Minibinder design against the UPF0398 protein SAMEA4384403_01332

A loop phenylalanine, followed directly by a glutamate, marks this site on SAMEA4384403_01332, a UPF0398 protein from Staphylococcaceae. The binder is a 66-residue miniprotein with four helices. Nothing here is measured: the structures and all effects on binding come from a structure prediction model and are presumably reasonable guesses.

Target sequence, possibly one domain of the protein: MTSIYFTGYKPFELNIFKDDQTEVKVIKAYIKDIIENEIEEGLEWVIISGQLGFEMWSAEVTIELKEKYPDLKLAVLTPFLNHYNKWNETNQSKYQNIISSADYVNAIHQSEYQGGFQFQQANDFILNNTDKTILFYDDEQEASPKYFKSKLVDFAEKKNYTYNVITFMDLQDFMEFNFTNEKESD

Starting binder: MEKLSDEELKKVLKWFDLLRAGESLYNAFREMYDPPDTPEGYKFLLSQITDEIKEKHKKIFEELRK

Predicted complex (target, then binder):
Amino acid sequence: MTSIYFTGYKPFELNIFKDDQTEVKVIKAYIKDIIENEIEEGLEWVIISGQLGFEMWSAEVTIELKEKYPDLKLAVLTPFLNHYNKWNETNQSKYQNIISSADYVNAIHQSEYQGGFQFQQANDFILNNTDKTILFYDDEQEASPKYFKSKLVDFAEKKNYTYNVITFMDLQDFMEFNFTNEKESD
Amino acid sequence: MEKLSDEELKKVLKWFDLLRAGESLYNAFREMYDPPDTPEGYKFLLSQITDEIKEKHKKIFEELRK
């Protein structure tokens, strides 16, 4: 049984303000390609921690792929209860739709927000209980995933833990290979 | 398989260029507030970015990526 944690940038860190932007289409297409390749290697569980951005886009793609891959599952493991309560109505509604389609939903801390330690402990729990991390982050564009990446690298050095970091170059290469006008329309 | 129009492709390529140049709302706020490079500093920065500010910045950024 293989479980992979998908995490990365939040939307505003990428100047993404609406889910219907072309950039989101490109990101989600890359996520789909990654998930399909991982299914061939035995992926069964996509794990997210409930953050907006790359995590939500990964969850959306996972839910879409369940029609083709009925054994594919989604787990949402949040750092604490009601983590979404200060989001705007649109984002809360998107989250509710995602968890209604998830196969497992739980909070690692069974309390509301109490402090930054909850995020740190949730990260530790996820790393100790998953087989691999896919992280969307580029060192040349520092943002919030910097802190998780630091923990991930340290964890992988001390444990036999696999991770892949997706950079902007990786995403652009994917886009140019798959979305250019040199490729015939299907 | 989905395809991008030439105009869509141009916008996405410009998006990559702007991100590489550090042209983001997050970076503008980071330069303005100069918070500690910690998770708490990041959370403070996020609290300064309201939906109203996001909408204003979205309009500016859309013009830049044309």
């Amino acid at each position: 049984m293989t479980s992979i944690y998908f995490t990365g940038y939040k939307p505003f860190e990428l100047n993404i303000f609406k889910d219907d932007q072309t950039e989101v289409k490109v990101i989600k297409a890359y996520i789909k390609d990654i998930i399909e390749n991982e299914i061939e290697e035995g992926l069964e569980w996509v794990i997210i921690s409930g953050q907006l951005g790359f995590e939500m886009w990964s969850a959306e793609v996972t839910i879409e792929l369940k029609e083709k891959y009925p054994d594919l599952k989604l787990a949402v493991l949040t750092p604490f209860l009601n983590h979404y309560n200060k989001w705007n109505e649109t984002n809360q509604s998107k989250y509710q739709n995602i968890i209604s389609s998830a196969d497992y939903v739980n909070a690692i801390h069974q309390s509301e927000y109490q402090g930054g330690f909850q995020f740190q402990q949730a990260n530790d729990f996820i790393l100790n209980n998953t087989d691999k991390t896919i992280l969307f982050y580029d060192d040349e564009q520092e943002a919030s995933p910097k802190y998780f990446k630091s923990k991930l690298v340290d964890f992988a050095e001390k444990k036999n833990y696999t991770y892949n970091v997706i950079t902007f170059m990786d995403l652009q290469d994917f886009m140019e290979f798959n979305f250019t006008n040199e490729k015939e329309s299907d | 398989m989905e395809k991008l129009s030439d105009e869509e492709l141009k916008k996405v390529l410009k998006w990559f260029d702007l991100l590489r140049a550090g042209e983001s709302l997050y970076n503008a706020f980071r330069e303005m507030y100069d918070p500690p490079d910690t998770p708490e500093g990041y959370k403070f920065l996020l609290s300064q970015i309201t939906d109203e500010i996001k909408e204003k910045h979205k309009k500016i950024f859309e013009e830049l990526r044309k």

Each candidate is compared with the parent, the best design so far, and its substitutions carry forward only if it ranks better.

The first candidate combines Y42->K and R65->S. Binder Y42, in helix 3, hydrogen bonds to target K10, E13 and S144, while R65, in helix 4, forms a salt bridge with target E23. Predicted affinity falls, and the binder has no reliable placement. A lysine beside target K10 and the loss of the salt bridge are both plausible causes.

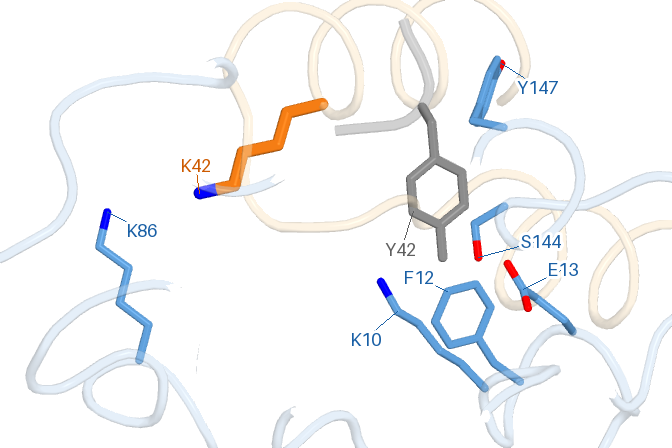
Y42->K laid onto the parent's pose near target K10, E13 and S144, with the old side chain gray, the new one orange and target residues blue. Throughout, dashed lines are the polar contacts of just the one model drawn; only those that persist from model to model count as bonds in the text.

W15->N replaces a helix 1 tryptophan that hydrogen bonds to the backbone of target L14 and lies against target L14, E23, I27 and L171. The candidate ranks worse, with an uncertain pose. Asparagine is probably too small and polar for this largely hydrophobic pocket.

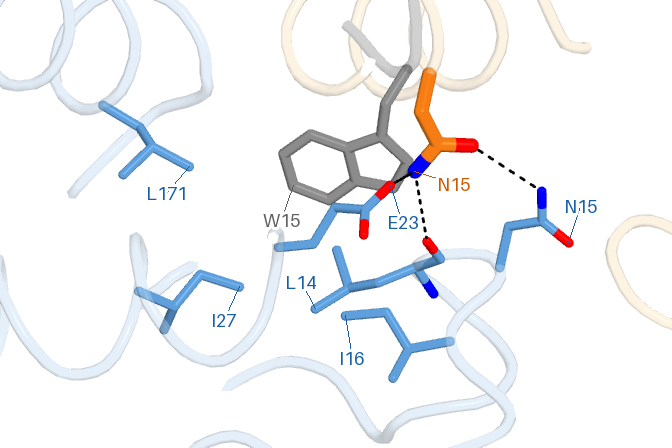
W15->N among target L14, E23, I27 and L171.

F61->H changes a helix 4 ring that rests on target N15. Predicted affinity holds about level, so the parent stays. Histidine also meets N15, suggesting that a more polar ring serves equally well.

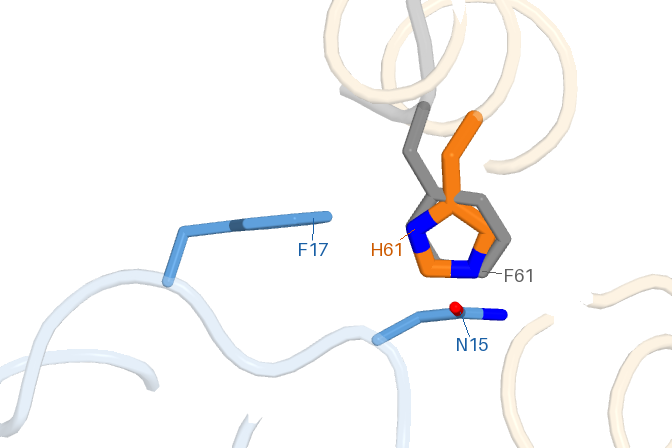
F61->H beside target N15 and F17.

F61->D swaps the same ring on target N15 for a short acid. This candidate ranks about the same. Aspartate makes no consistent target contact, while binder L18 and S24 now touch N15, so the ring appears dispensable.

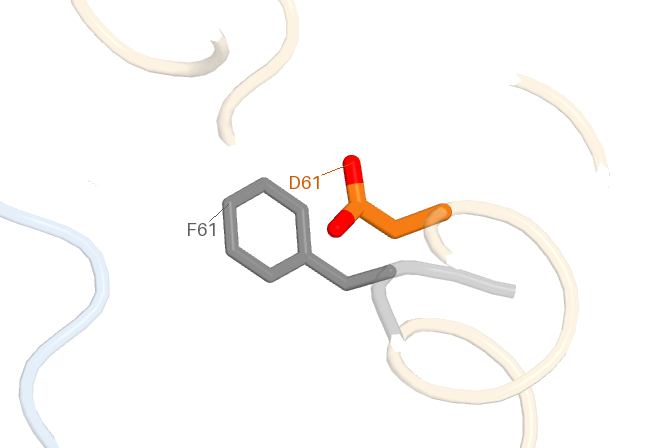
F61->D with the parent laid onto the new pose and no target residue near enough to draw.

S24->K alters the loop before helix 2, where serine grazes target E13, N15 and Q141. The candidate is predicted to bind worse and cannot be placed with confidence. Although lysine could in principle pair with E13, a long side chain may not fit here.

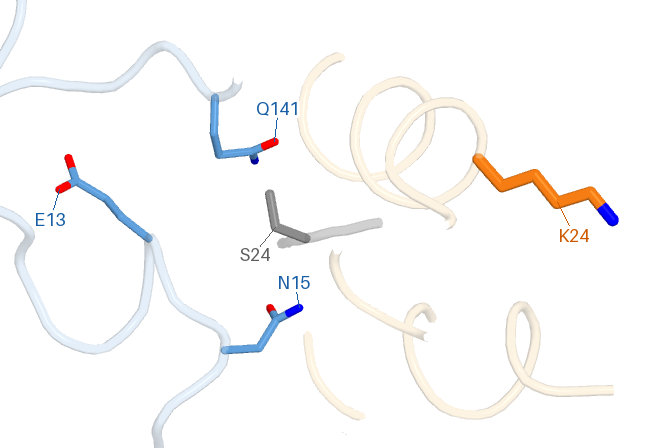
S24->K laid onto the parent's pose near target E13, N15 and Q141.

E8->Y and E62->T come together. Binder E8, in helix 1, touches target T22, whereas E62, in helix 4, has no lasting partner on the target. The pair ranks worse. With no dependable pose, the contacts cannot explain why.

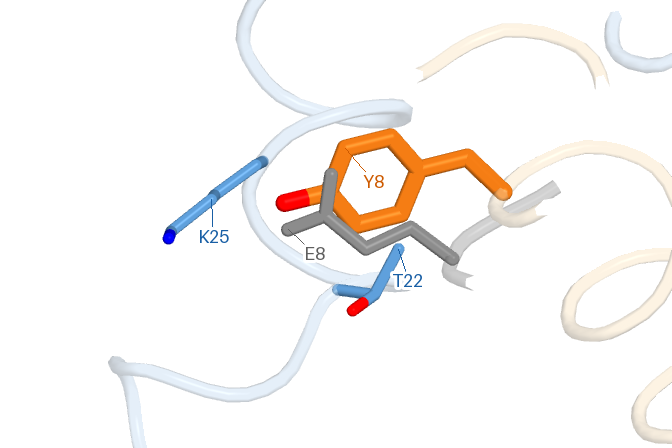
E8->Y beside target T22 and K25.

W15->F puts a smaller aromatic ring where tryptophan meets target L14, E23, I27 and L171. Predicted affinity falls, and the binding mode is unresolved. Phenylalanine cannot donate the hydrogen bond to the L14 backbone and fills less space, and either difference could matter.

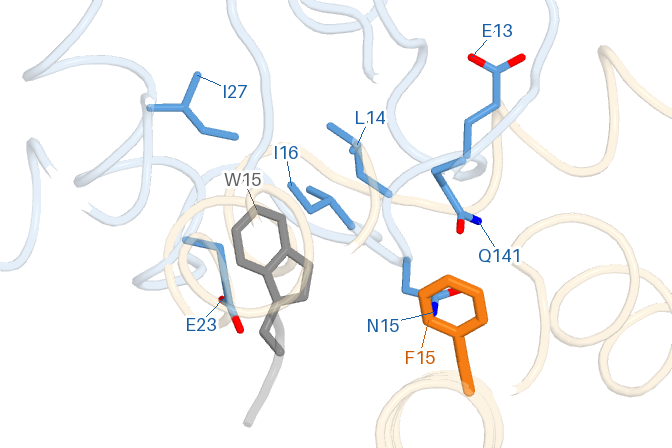
W15->F laid onto the parent's pose among target L14, I16, E23 and I27.

In helix 4, K58->M replaces a lysine that lies against target F17 and K18, close to the latter's positive charge. The candidate is predicted to bind better and becomes the parent. Methionine keeps both neighbours, so the likely benefit is similar packing without the charge repulsion.

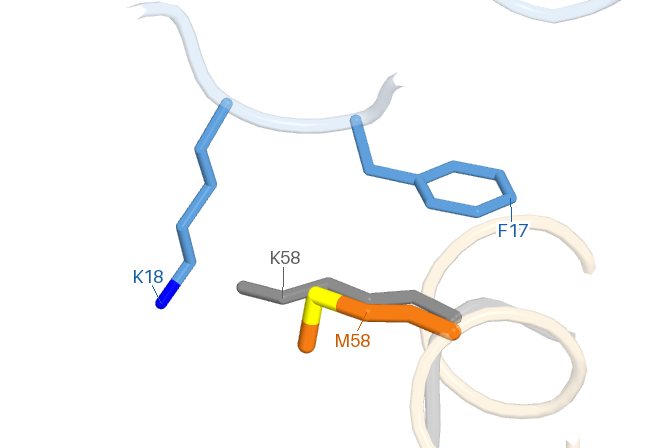
K58->M against target F17 and K18.

S24->T adds a methyl group to the loop serine, which in this parent only brushes target E13 and N15. Predicted affinity rises, and the substitution is kept. Threonine settles against N15. A small branched residue may fill a gap that cannot take lysine.

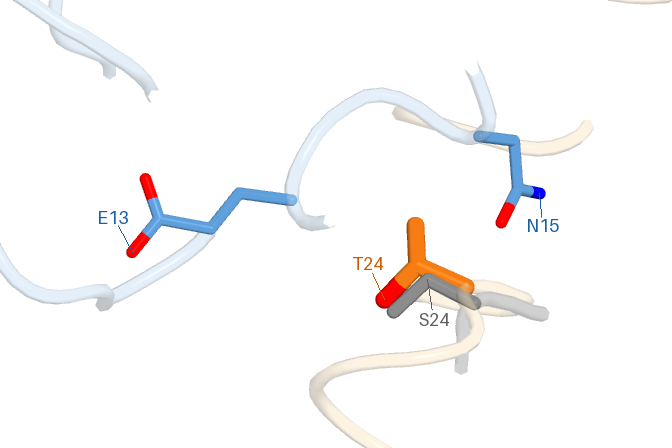
S24->T beside target E13 and N15.

W15->D exchanges the tryptophan, here bonded to the target L14 backbone and touching target E23, I27 and L171, for an acid. The candidate ranks far worse and lacks a trustworthy pose. Beyond losing the ring and its hydrogen bond, it probably pays for a negative charge among hydrophobic residues and near target E23.

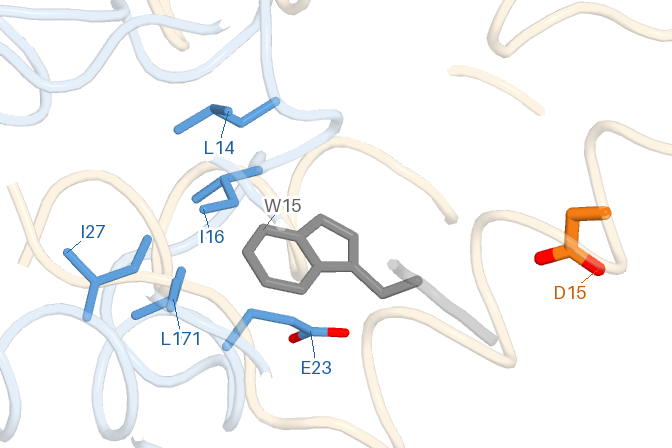
W15->D laid onto the parent's pose among target L14, E23, I27 and L171.

F61->L makes an aliphatic replacement for the ring, which now contacts target N15 and F17. The ranking is essentially unchanged, and F61 stays. Leucine hardly reaches N15, again suggesting that this position contributes little.

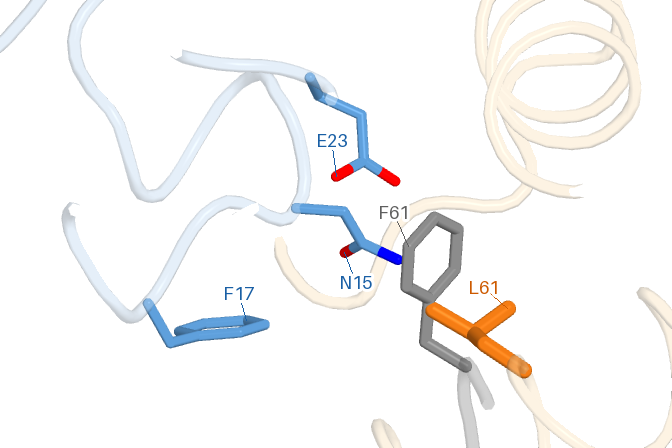
F61->L near target N15, F17 and E23.

T24->Q and T38->F change two binder loops. T24 sits against target N15, and the backbone of T38 hydrogen bonds to target Y147. Predicted affinity falls sharply, leaving no convincing pose. Glutamine may be too long for position 24, as lysine seems to be, but the bulky phenylalanine could also be responsible.

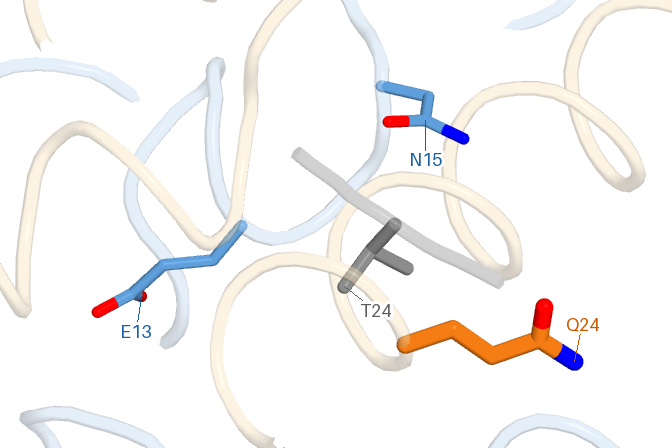
T24->Q laid onto the parent's pose beside target E13 and N15.

V12->M in helix 1 is paired with L46->E in helix 3. The valine touches target T22, V26 and M175, and the leucine touches target F12, the loop phenylalanine. This candidate ranks better, and both substitutions carry forward. Methionine keeps the valine's partners and adds target E23, while glutamate stays on F12 and forms a salt bridge with target K10. The gain could come from the wider packing, the charge pair or both.

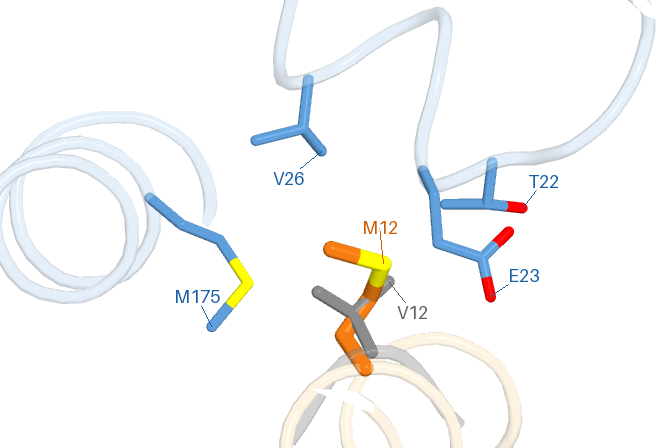
V12->M among target T22, E23, V26 and M175.

K3->T accompanies M58->G. Near the binder's N terminus, K3 hydrogen bonds to the backbone of target N178 and leans on target F179, while M58 covers target F17 and K18. The result is predicted to bind worse. Threonine touches target F179 and T180 but loses the hydrogen bond, and glycine makes only glancing contact with F17. Either loss may count, as may glycine's tendency to weaken a helix.

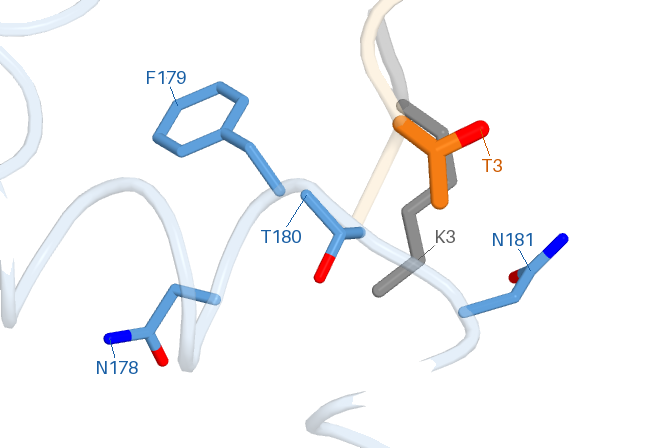
K3->T beside target N178, F179, T180 and N181.

F29->L and Y42->D are made together. Binder F29, in helix 2, has no stable target contact, and Y42 now lies against target A143, S144 and Y147. Predicted affinity rises, making this the parent. Leucine reaches target F12, and aspartate keeps only S144. Binder L25 also gains contact with F12, and binder Y26 forms a backbone-to-backbone hydrogen bond with it. Helix 2 may be seating more closely, and an acid may suit the area around target K10 and K146 better than lysine does, but neither substitution is tested alone.

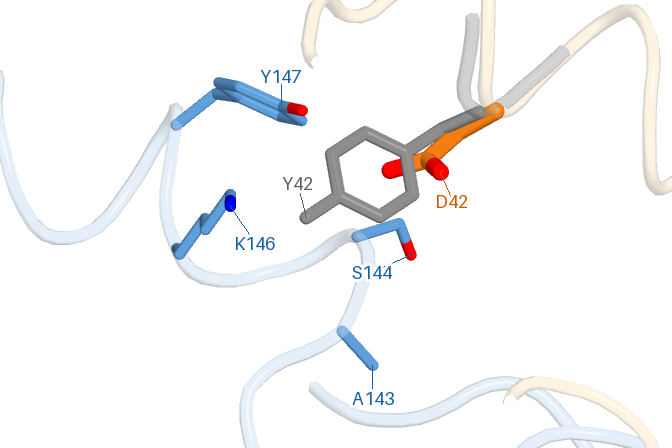
Y42->D near target A143, S144, K146 and Y147.

P39->E replaces a helix 3 proline that rests on target Y147. The candidate ranks about level with the parent and is not kept. Glutamate retains Y147, touches target F119 and hydrogen bonds to target N123, while binder D37 loses its backbone hydrogen bond to Y147. These changes may offset one another.

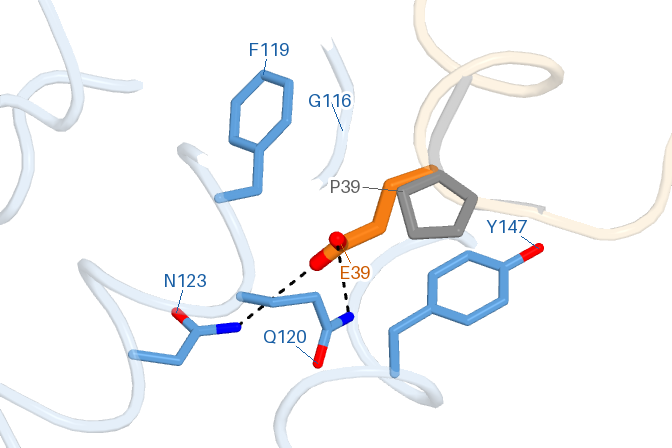
P39->E near target F119, N123 and Y147.

The best design carries V12->M, S24->T, F29->L, Y42->D, L46->E and K58->M. It ranks far better than the start, and its interface is predicted with confidence.

Final binder: MEKLSDEELKKMLKWFDLLRAGETLYNALREMYDPPDTPEGDKFLESQITDEIKEKHMKIFEELRK

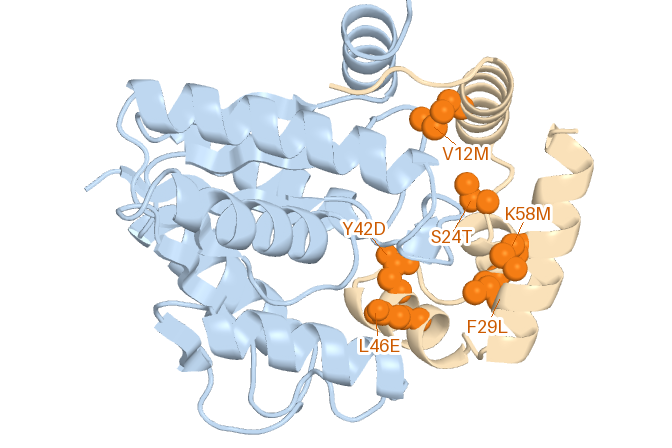
The whole final complex, with the target pale blue, the binder pale orange and side chains that differ from the start as orange spheres.

The predictions favor a binder that encloses the target stretch from K10 to K18 and lays hydrophobic side chains on the neighbouring helices. Tryptophan at binder position 15 is the clearest preference, offering both bulk and a hydrogen bond to the target L14 backbone. Beside it, binder M12, F16 and L19 cover a surface that includes target V26, F168, L171 and M175. Binder L25, Y26, L29 and I49 gather around target F12, and binder residues 37 to 39 hold target Y147.

The predictions also favor a compact threonine at binder position 24 and an uncharged methionine at 58. Methionine at 12, leucine at 29 and acids at 42 and 46 are supported only as parts of pairs. Position 61 tolerates varied side chains, and 39 accepts glutamate without gain. The changes to avoid are smaller replacements for W15, especially an acid, long side chains at 24, and positive charge facing target K18 or, less certainly, target K10.